# Design review: an antibody Fv against antibiotic biosynthesis monooxygenase

A valine on a helical stretch otherwise crowded with lysines and aspartates marked this site on antibiotic biosynthesis monooxygenase from an uncultured delta proteobacterium. In the starting antibody Fv, the heavy chain covered that stretch, while the light chain reached across to a neighbouring helix and strand.

Target sequence: MLAVSVLIEVYPEFIEQFMKAALRHANNTCAKEEGCLGFAVHRHENDPNRFFFYETYRSRKDFDDVHKVAPYLAEYNTLTAPWTKSKEILVWDGVSPDQKT

Starting Fv: VH: EVQLQESGPSLVKPSQTLSLTCSVTGDSVSRGAWSWIRKFPGNKLEYMGYIQASGKAYYHPSLKSRISITRDTSKNQHYLQLSSVTTEDTATYYCANPILEYWGEGTLVTVSA VL: DIVLTQSPATLSVTPGDSVSLSCRASQSIFKDLHWYQQKSHESPRLLIKYASQLLSGIPSRFSGSGSGTDFTLSINSVETEDFGMYFCQQDLVLPFTFGGGTKLEIK

This is the structural model for those sequences.
């Protein structure tokens, strides 16, 4: 199992548009990708400009070879880039539960 | 271990179609996406496009009138066709997975009269 | 298309020197920038993903930094095996694009 965290800061005037696009993107990803096990969108408890995506994929291949090259991801990125102040993606290997050896 | 190997002619005449094969071992062509990249003389790289697990392909806009990426799941291969080539298509051609972590060895294709 | 401009085009150094290679994007790509090494007669090798995340098995003398439009690949104490071409690549939007490359060569 692979986890992906995305930390995002948006410009204040675009929070509503970003939230709508992010929720649509999360639903679209899990609907279209067998390997998407979850795509949770979080908003920072105190800073309305900050978001956290917690994504889980069946395997690294399902993220690297399916999600990362999806045309709808590129469209989402194009739409949201002008609204976004910063974005950072981190990729995490699943440690628990135990991975088969 | 995933291994990729390009094959095809090393010399193609202008106006002909360049046809290359990528043979994949250690993974299934039908379960992932597979890309083609080329490196021109002078070390410029171009991400030409890819074919998804669904069979749908994405092509670089500058190539979309001339490029075709297809696959044969029974042979575990995917293919590049580039029509109407000119000397400007002379390059080393690579197949790779889409995030470019696994690359083939590359094959030089020269377009010359 | 997002243009990635790498500088310098060539960097001549002696083993043991420390170097920095620059990649500048024509518009913000946040941290969706990846670094590759290509030695003579070899295929490219991914070194760093997402601007600063070093791949497993890559020597710790390599590091990456930057976000937005300005990115740097640093090599502390260059070794003889490090000579070759270095490319940056973005995958934020289609078409995915590469920088023009920096050649790291022995002085």
């Amino acid at each position: 199992m692979l986890a992906v965290s995305v930390l995002i800061e948006v410009y204040p005037e675009f929070i509503e548009q970003f939230m709508k696009a992010a929720l649509r993107h999360a639903n679209n990803t899990c609907a279209k990708e067998e390997g998407c096990l979850g795509f949770a969108v979080h908003r920072h408890e105190n800073d309305p400009n900050r978001f956290f995506f917690y994504e889980t994929y069946r395997s690294r291949k399902d993220f690297d070879d399916v999600h990362k090259v999806a045309p709808y991801l590129a469209e989402y990125n194009t739409l949201t880039a002008p609204w976004t102040k910063s974005k950072e993606i981190l990729v995490w290997d699943g440690v628990s539960p135990d991975q088969k050896t | 271990e995933v291994q990729l190997q390009e094959s095809g002619p090393s010399l193609v005449k202008p106006s002909q179609t360049l046809s290359l094969t990528c043979s994949v071992t250690g993974d299934s062509v039908s379960r992932g996406a597979w890309s083609w990249i080329r490196k021109f003389p002078g070390n410029k790289l171009e991400y030409m496009g890819y074919i998804q697990a669904s069979g749908k392909a994405y092509y670089h806009p500058s190539l979309k009138s001339r490029i075709s990426i297809t696959r044969d799941t029974s042979k575990n291969q995917h293919y590049l066709q580039l029509s109407s080539v000119t000397t400007e298509d002379t390059a080393t051609y690579y197949c790779a997975n889409p995030i470019l972590e696994y690359w083939g060895e590359g094959t030089l294709v020269t377009v010359s009269a | 298309d997002i243009v990635l401009t790498q500088s310098p085009a060539t960097l001549s150094v002696t083993p043991g020197d420390s170097v920095s290679l620059s990649c500048r994007a024509s518009q913000s790509i946040f941290k969706d920038l990846h670094w590759y090494q290509q030695k003579s007669h070899e295929s490219p090798r991914l070194l760093i993903k997402y601007a600063s995340q070093l791949l497993s098995g890559i020597p710790s003398r390599f590091s990456g930094s930057g976000s937005g439009t300005d990115f740097t690949l640093s090599i502390n104490s260059v070794e003889t095996e490090d000579f070759g071409m270095y490319f940056c690549q973005q995958d934020l939007v289609l078409p995915f694009t590469f920088g023009g490359g920096t050649k790291l060569e022995i002085k």

Residues are numbered sequentially along each chain, not by an antibody scheme. All structures, and every gain or loss in binding, were computed predictions that no experiment checked.

## CDR-L1, CDR-H2 and neighbouring loops

The design with light-chain D32Y ranked far worse than the start. In CDR-L1, Asp32 had formed a salt bridge with target Lys87. Tyrosine is neutral and much larger, so lost charge pairing or crowding may have been responsible, but the variant could not be placed reliably on the target.

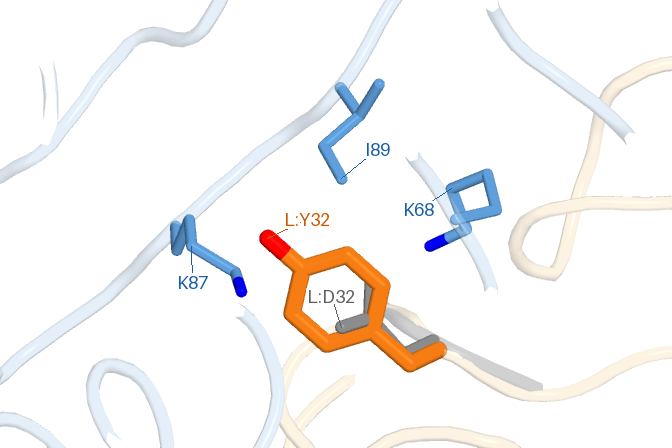
Light-chain D32Y laid onto the earlier design's pose, with the old side chain in gray, the new one in orange and target Lys68, Lys87 and Ile89 in blue. Each close-up shows one of several predicted models, with close polar atoms joined by dashes; some don't hold up in repeat predictions, and the text doesn't count them.

Heavy-chain Q52Y improved predicted binding and was carried forward. Gln52 in CDR-H2 had only grazed target Val69, Ala70 and Pro71. The tyrosine packed against these residues and target Val66, and hydrogen-bonded to the Val66 backbone. A broad ring with a polar tip probably suited this patch of small nonpolar side chains and accessible backbone.

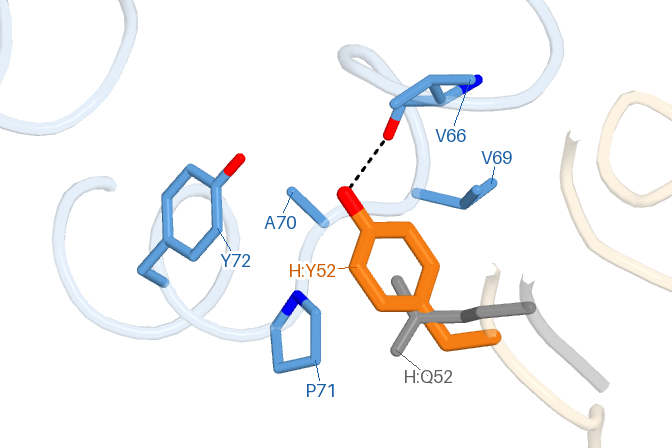
Heavy-chain Q52Y with target Val66, Val69, Ala70, Pro71 and Tyr72.

With light-chain F30S, predicted affinity was far lower than for the best design so far. Phe30 in CDR-L1 had rested on target Ala81, Thr84, Ser86 and Lys87, where helix gives way to strand. Serine was probably too small to cover that surface, although no dependable model of the complex emerged.

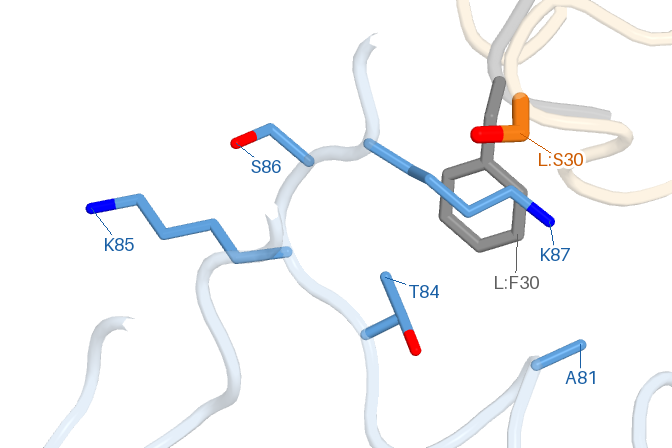
Light-chain F30S with target Ala81, Thr84, Lys85, Ser86 and Lys87.

A design combining heavy-chain Y50F and Y52R with light-chain D91E ranked far worse. Heavy-chain Tyr50 and Tyr52 had hydrogen-bonded to the target backbone at Val69 and Val66, respectively, and light-chain Asp91 had paired with target Lys68. The replacements removed a hydroxyl, traded a ring for a flexible cation and lengthened an acid. The resulting pose was uncertain, and no single replacement could be blamed.

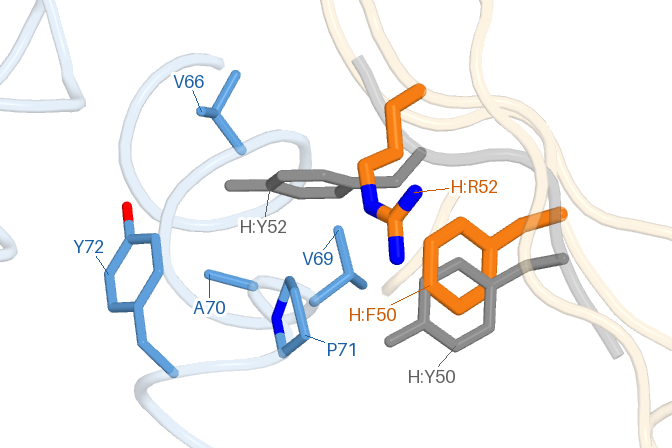
Heavy-chain Y52R and Y50F with target Val66, Val69, Ala70, Pro71 and Tyr72.

Light-chain Y50F, V93G and F96R together underperformed in silico. Tyr50 in CDR-L2 had packed against target Lys68 and Ile89, whereas phenylalanine only brushed Lys68. In CDR-L3, Gly93 gave up valine's packing on target Asn77 and Thr78, and Arg96 put a charge near target Val69. Heavy-chain packing also shifted, with Ala33 meeting Val69 in place of Tyr50 and Pro98. Any of these changes could have contributed.

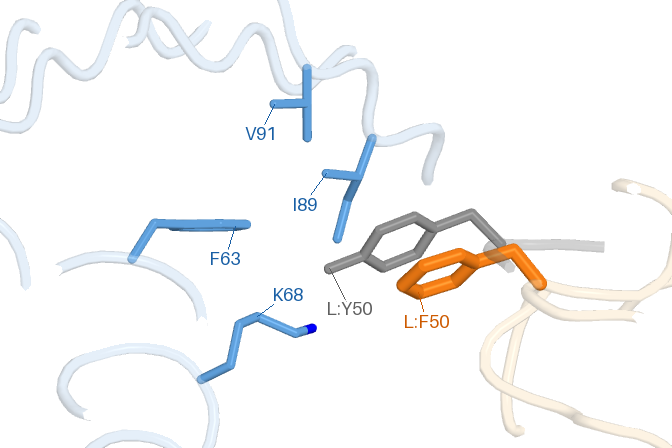
Light-chain Y50F with target Phe63, Lys68, Ile89 and Val91.

## The target surface from Lys61 to Val69

Predicted affinity was higher with heavy-chain G32Y, K56E and I99T, and all three joined Q52Y in the best design so far. Where glycine had hardly reached the target, Tyr32 in CDR-H1 lay against Lys61, Asp65 and Val66. Thr99 in CDR-H3 kept isoleucine's contact with target Asp64 and added Lys68, while heavy-chain position 56 made no lasting contact in either form. Nearby, heavy-chain Asn97 gained packing on target Asp65, and light-chain Tyr50 switched from packing on target Lys68 to hydrogen bonding with it. This design alone could not apportion the credit.

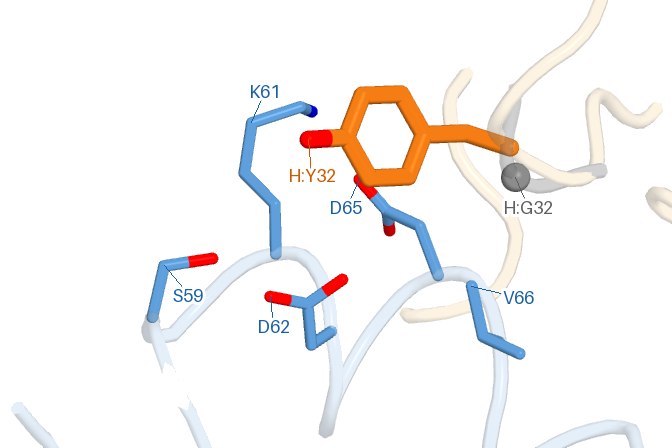
Heavy-chain G32Y with target Ser59, Lys61, Asp62, Asp65 and Val66.

Heavy-chain A33T left predicted binding essentially unchanged and was not kept. Threonine preserved alanine's backbone-to-backbone hydrogen bond with target Asp65, added another bond to that backbone and packed on target Val69. The extra contacts brought no evident benefit.

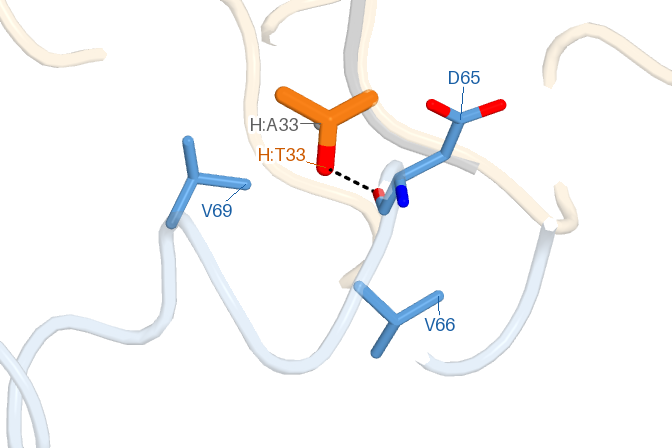
Heavy-chain A33T with target Asp65, Val66 and Val69.

The reversion heavy-chain Y32G ranked far worse. Packing on target Lys61, Asp65 and Val66 fell away, as did the contacts of heavy-chain Asn97 with Asp65 and heavy-chain Thr99 with Lys68. Because K56E and I99T remained, this design isolated the value of the tyrosine, which seemed both to fill a gap and to support the neighbouring CDR-H3.

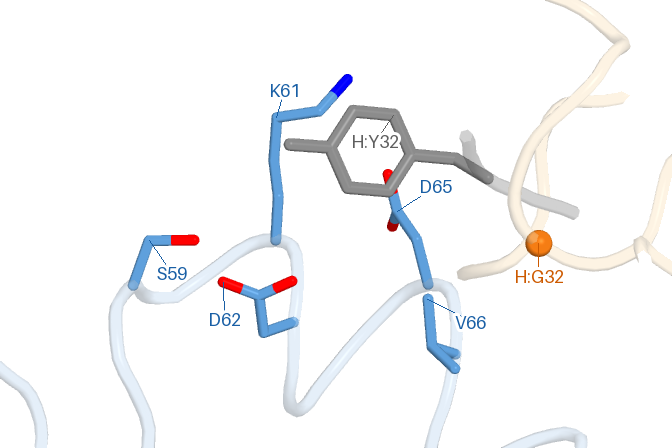
Heavy-chain Y32G with target Ser59, Lys61, Asp62, Asp65 and Val66.

Heavy-chain Y32R and Y50N, made with light-chain K49Y, sharply reduced predicted binding. Some contacts looked favorable: heavy-chain Arg32 formed a salt bridge with target Asp62, and the light-chain framework replacement removed a positive charge near target Arg60 while adding packing on Val91. However, heavy-chain Asn50 lost hold of target Val69, and heavy-chain positions 32 and 52 no longer packed on target Val66. The losses around these valines plausibly outweighed the better charge pairing.

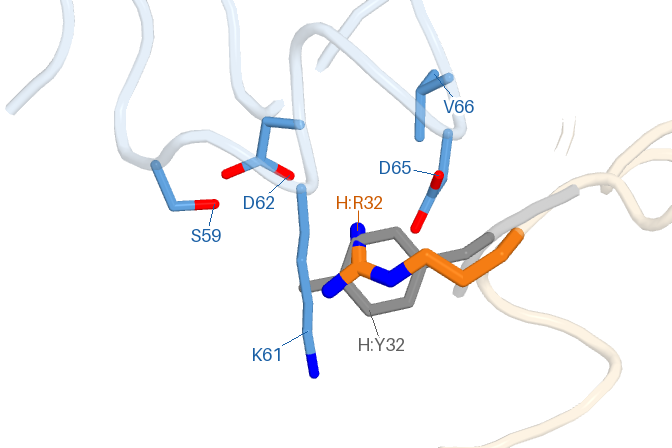
Heavy-chain Y32R with target Ser59, Lys61, Asp62, Asp65 and Val66.

The combination of heavy-chain Y50I with light-chain V93N and F96V was expected to hurt greatly. Heavy-chain Ile50 still packed on target Val69 but had no hydroxyl for its backbone. Heavy-chain Tyr52 moved its hydrogen bond to Val69 and lost packing on target Val66 and Ala70. Light-chain Asn93 gained a hydrogen bond to target Thr78, while light-chain Val96 lost phenylalanine's contact with Val69. Disruption around Val69 again offered a likely explanation.

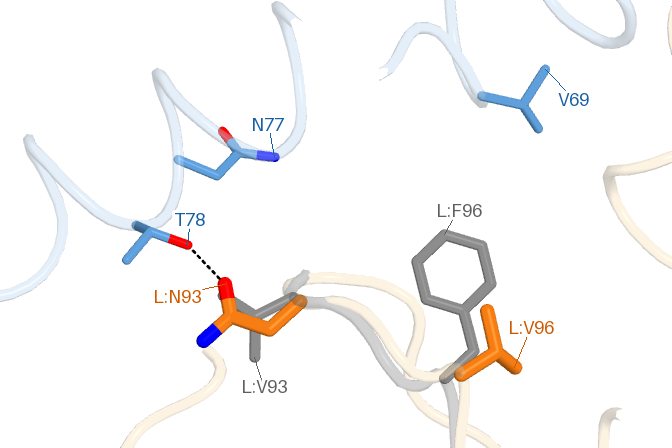
Light-chain V93N and F96V with target Val69, Asn77 and Thr78.

On its own, light-chain F96L ranked worse. In the best design so far, Phe96 packed against target Val69, and leucine did not maintain that contact. Being nonpolar was apparently insufficient here without the reach of the ring.

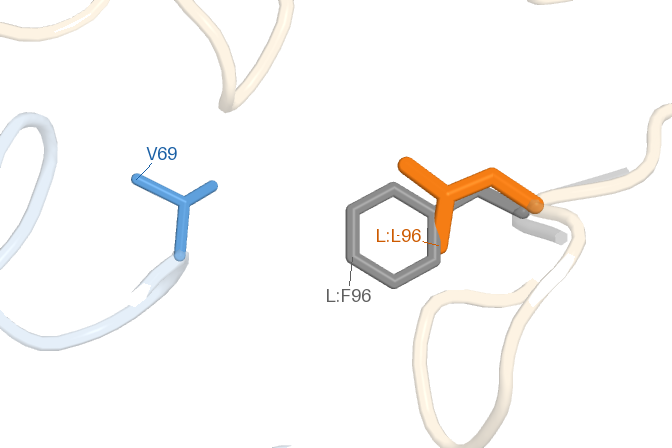
Light-chain F96L with target Val69.

## The flanks of the site and CDR-L3

Predicted affinity was about the same with heavy-chain R31S, which was not adopted. Arg31 in CDR-H1 had sat near target Arg58. Serine removed that like-charge pairing and only skimmed target Val66, suggesting that the repulsion had cost little.

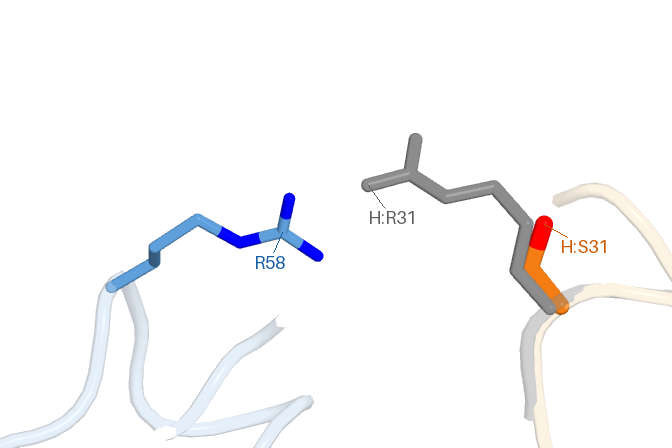
Heavy-chain R31S with target Arg58.

Light-chain F30W underperformed by a wide margin in silico. Tryptophan retained packing on target Ala81, Thr84, Ser86 and Lys87 and lost only Lys85, so the contacts did not explain the size of the drop. Taken with the serine result, it suggested a surface closely matched to the size and shape of phenylalanine.

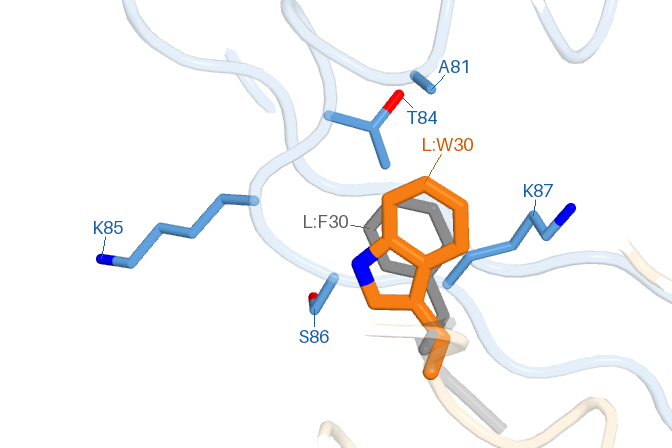
Light-chain F30W with target Ala81, Thr84, Lys85, Ser86 and Lys87.

The light-chain L94F design ranked about level with the best design so far and was set aside. Leu94 in CDR-L3 had only a glancing contact with target Ala74, and phenylalanine found no stable partner. Light-chain Phe30 lost target Lys85 here too, which argued against that contact being decisive.

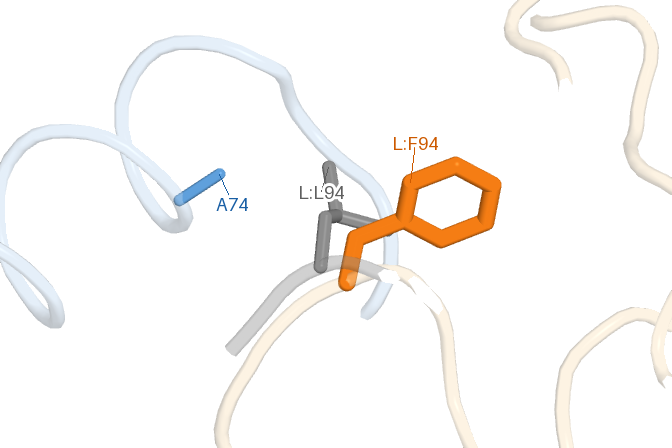
Light-chain L94F with target Ala74.

Light-chain D91I lowered predicted affinity. The CDR-L3 salt bridge to target Lys68 disappeared, together with the hydrogen bond from light-chain Tyr50 to the same lysine. Isoleucine probably left the lysine's charged tip short of polar partners.

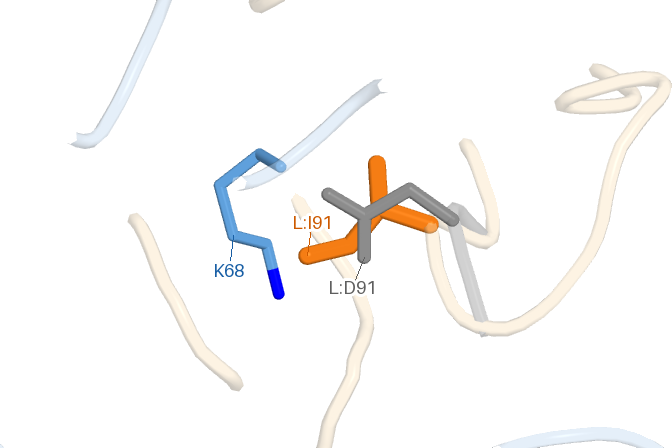
Light-chain D91I with target Lys68.

Light-chain V93L outperformed the best design so far in silico and was kept. Valine by then made only marginal contact with target Asn77 and Thr78, whereas leucine packed against both. The longer side chain presumably closed a small gap between CDR-L3 and the helix.

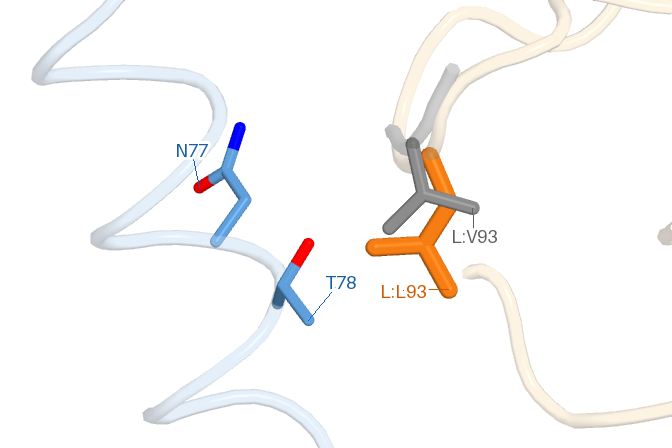
Light-chain V93L with target Asn77 and Thr78.

## The whole interface

The best design overall carried heavy-chain G32Y, Q52Y, K56E and I99T with light-chain V93L. It ranked far better than the start, and its interface was predicted with confidence.

Final Fv: VH: EVQLQESGPSLVKPSQTLSLTCSVTGDSVSRYAWSWIRKFPGNKLEYMGYIYASGEAYYHPSLKSRISITRDTSKNQHYLQLSSVTTEDTATYYCANPTLEYWGEGTLVTVSA VL: DIVLTQSPATLSVTPGDSVSLSCRASQSIFKDLHWYQQKSHESPRLLIKYASQLLSGIPSRFSGSGSGTDFTLSINSVETEDFGMYFCQQDLLLPFTFGGGTKLEIK

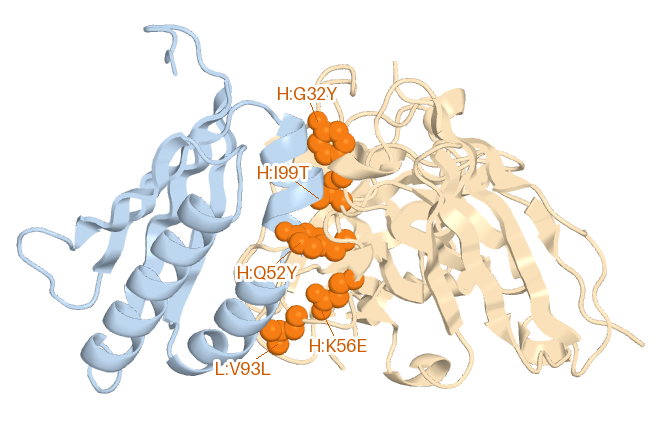
The final complex, with the target in pale blue, the binder in pale orange and side chains that differ from the start as orange spheres.

The predictions favored aromatic cover over the target surface from Lys61 to Pro71: tyrosines at heavy-chain 32 and 52, and phenylalanine at light-chain 96. Heavy-chain Tyr50, bonded to the target backbone at Val69, also appeared worth keeping, although it was never replaced alone. Elsewhere on the light chain, they favored phenylalanine at 30, leucine at 93, and aspartates at 32 and 91 opposite target Lys87 and Lys68. Heavy-chain 31 and 33 and light-chain 94 were indifferent to the replacements tried.

The predictions argued against making those aspartates neutral, shrinking or enlarging light-chain Phe30, and giving up packing around target Val66 and Val69 in exchange for a new salt bridge or hydrogen bond.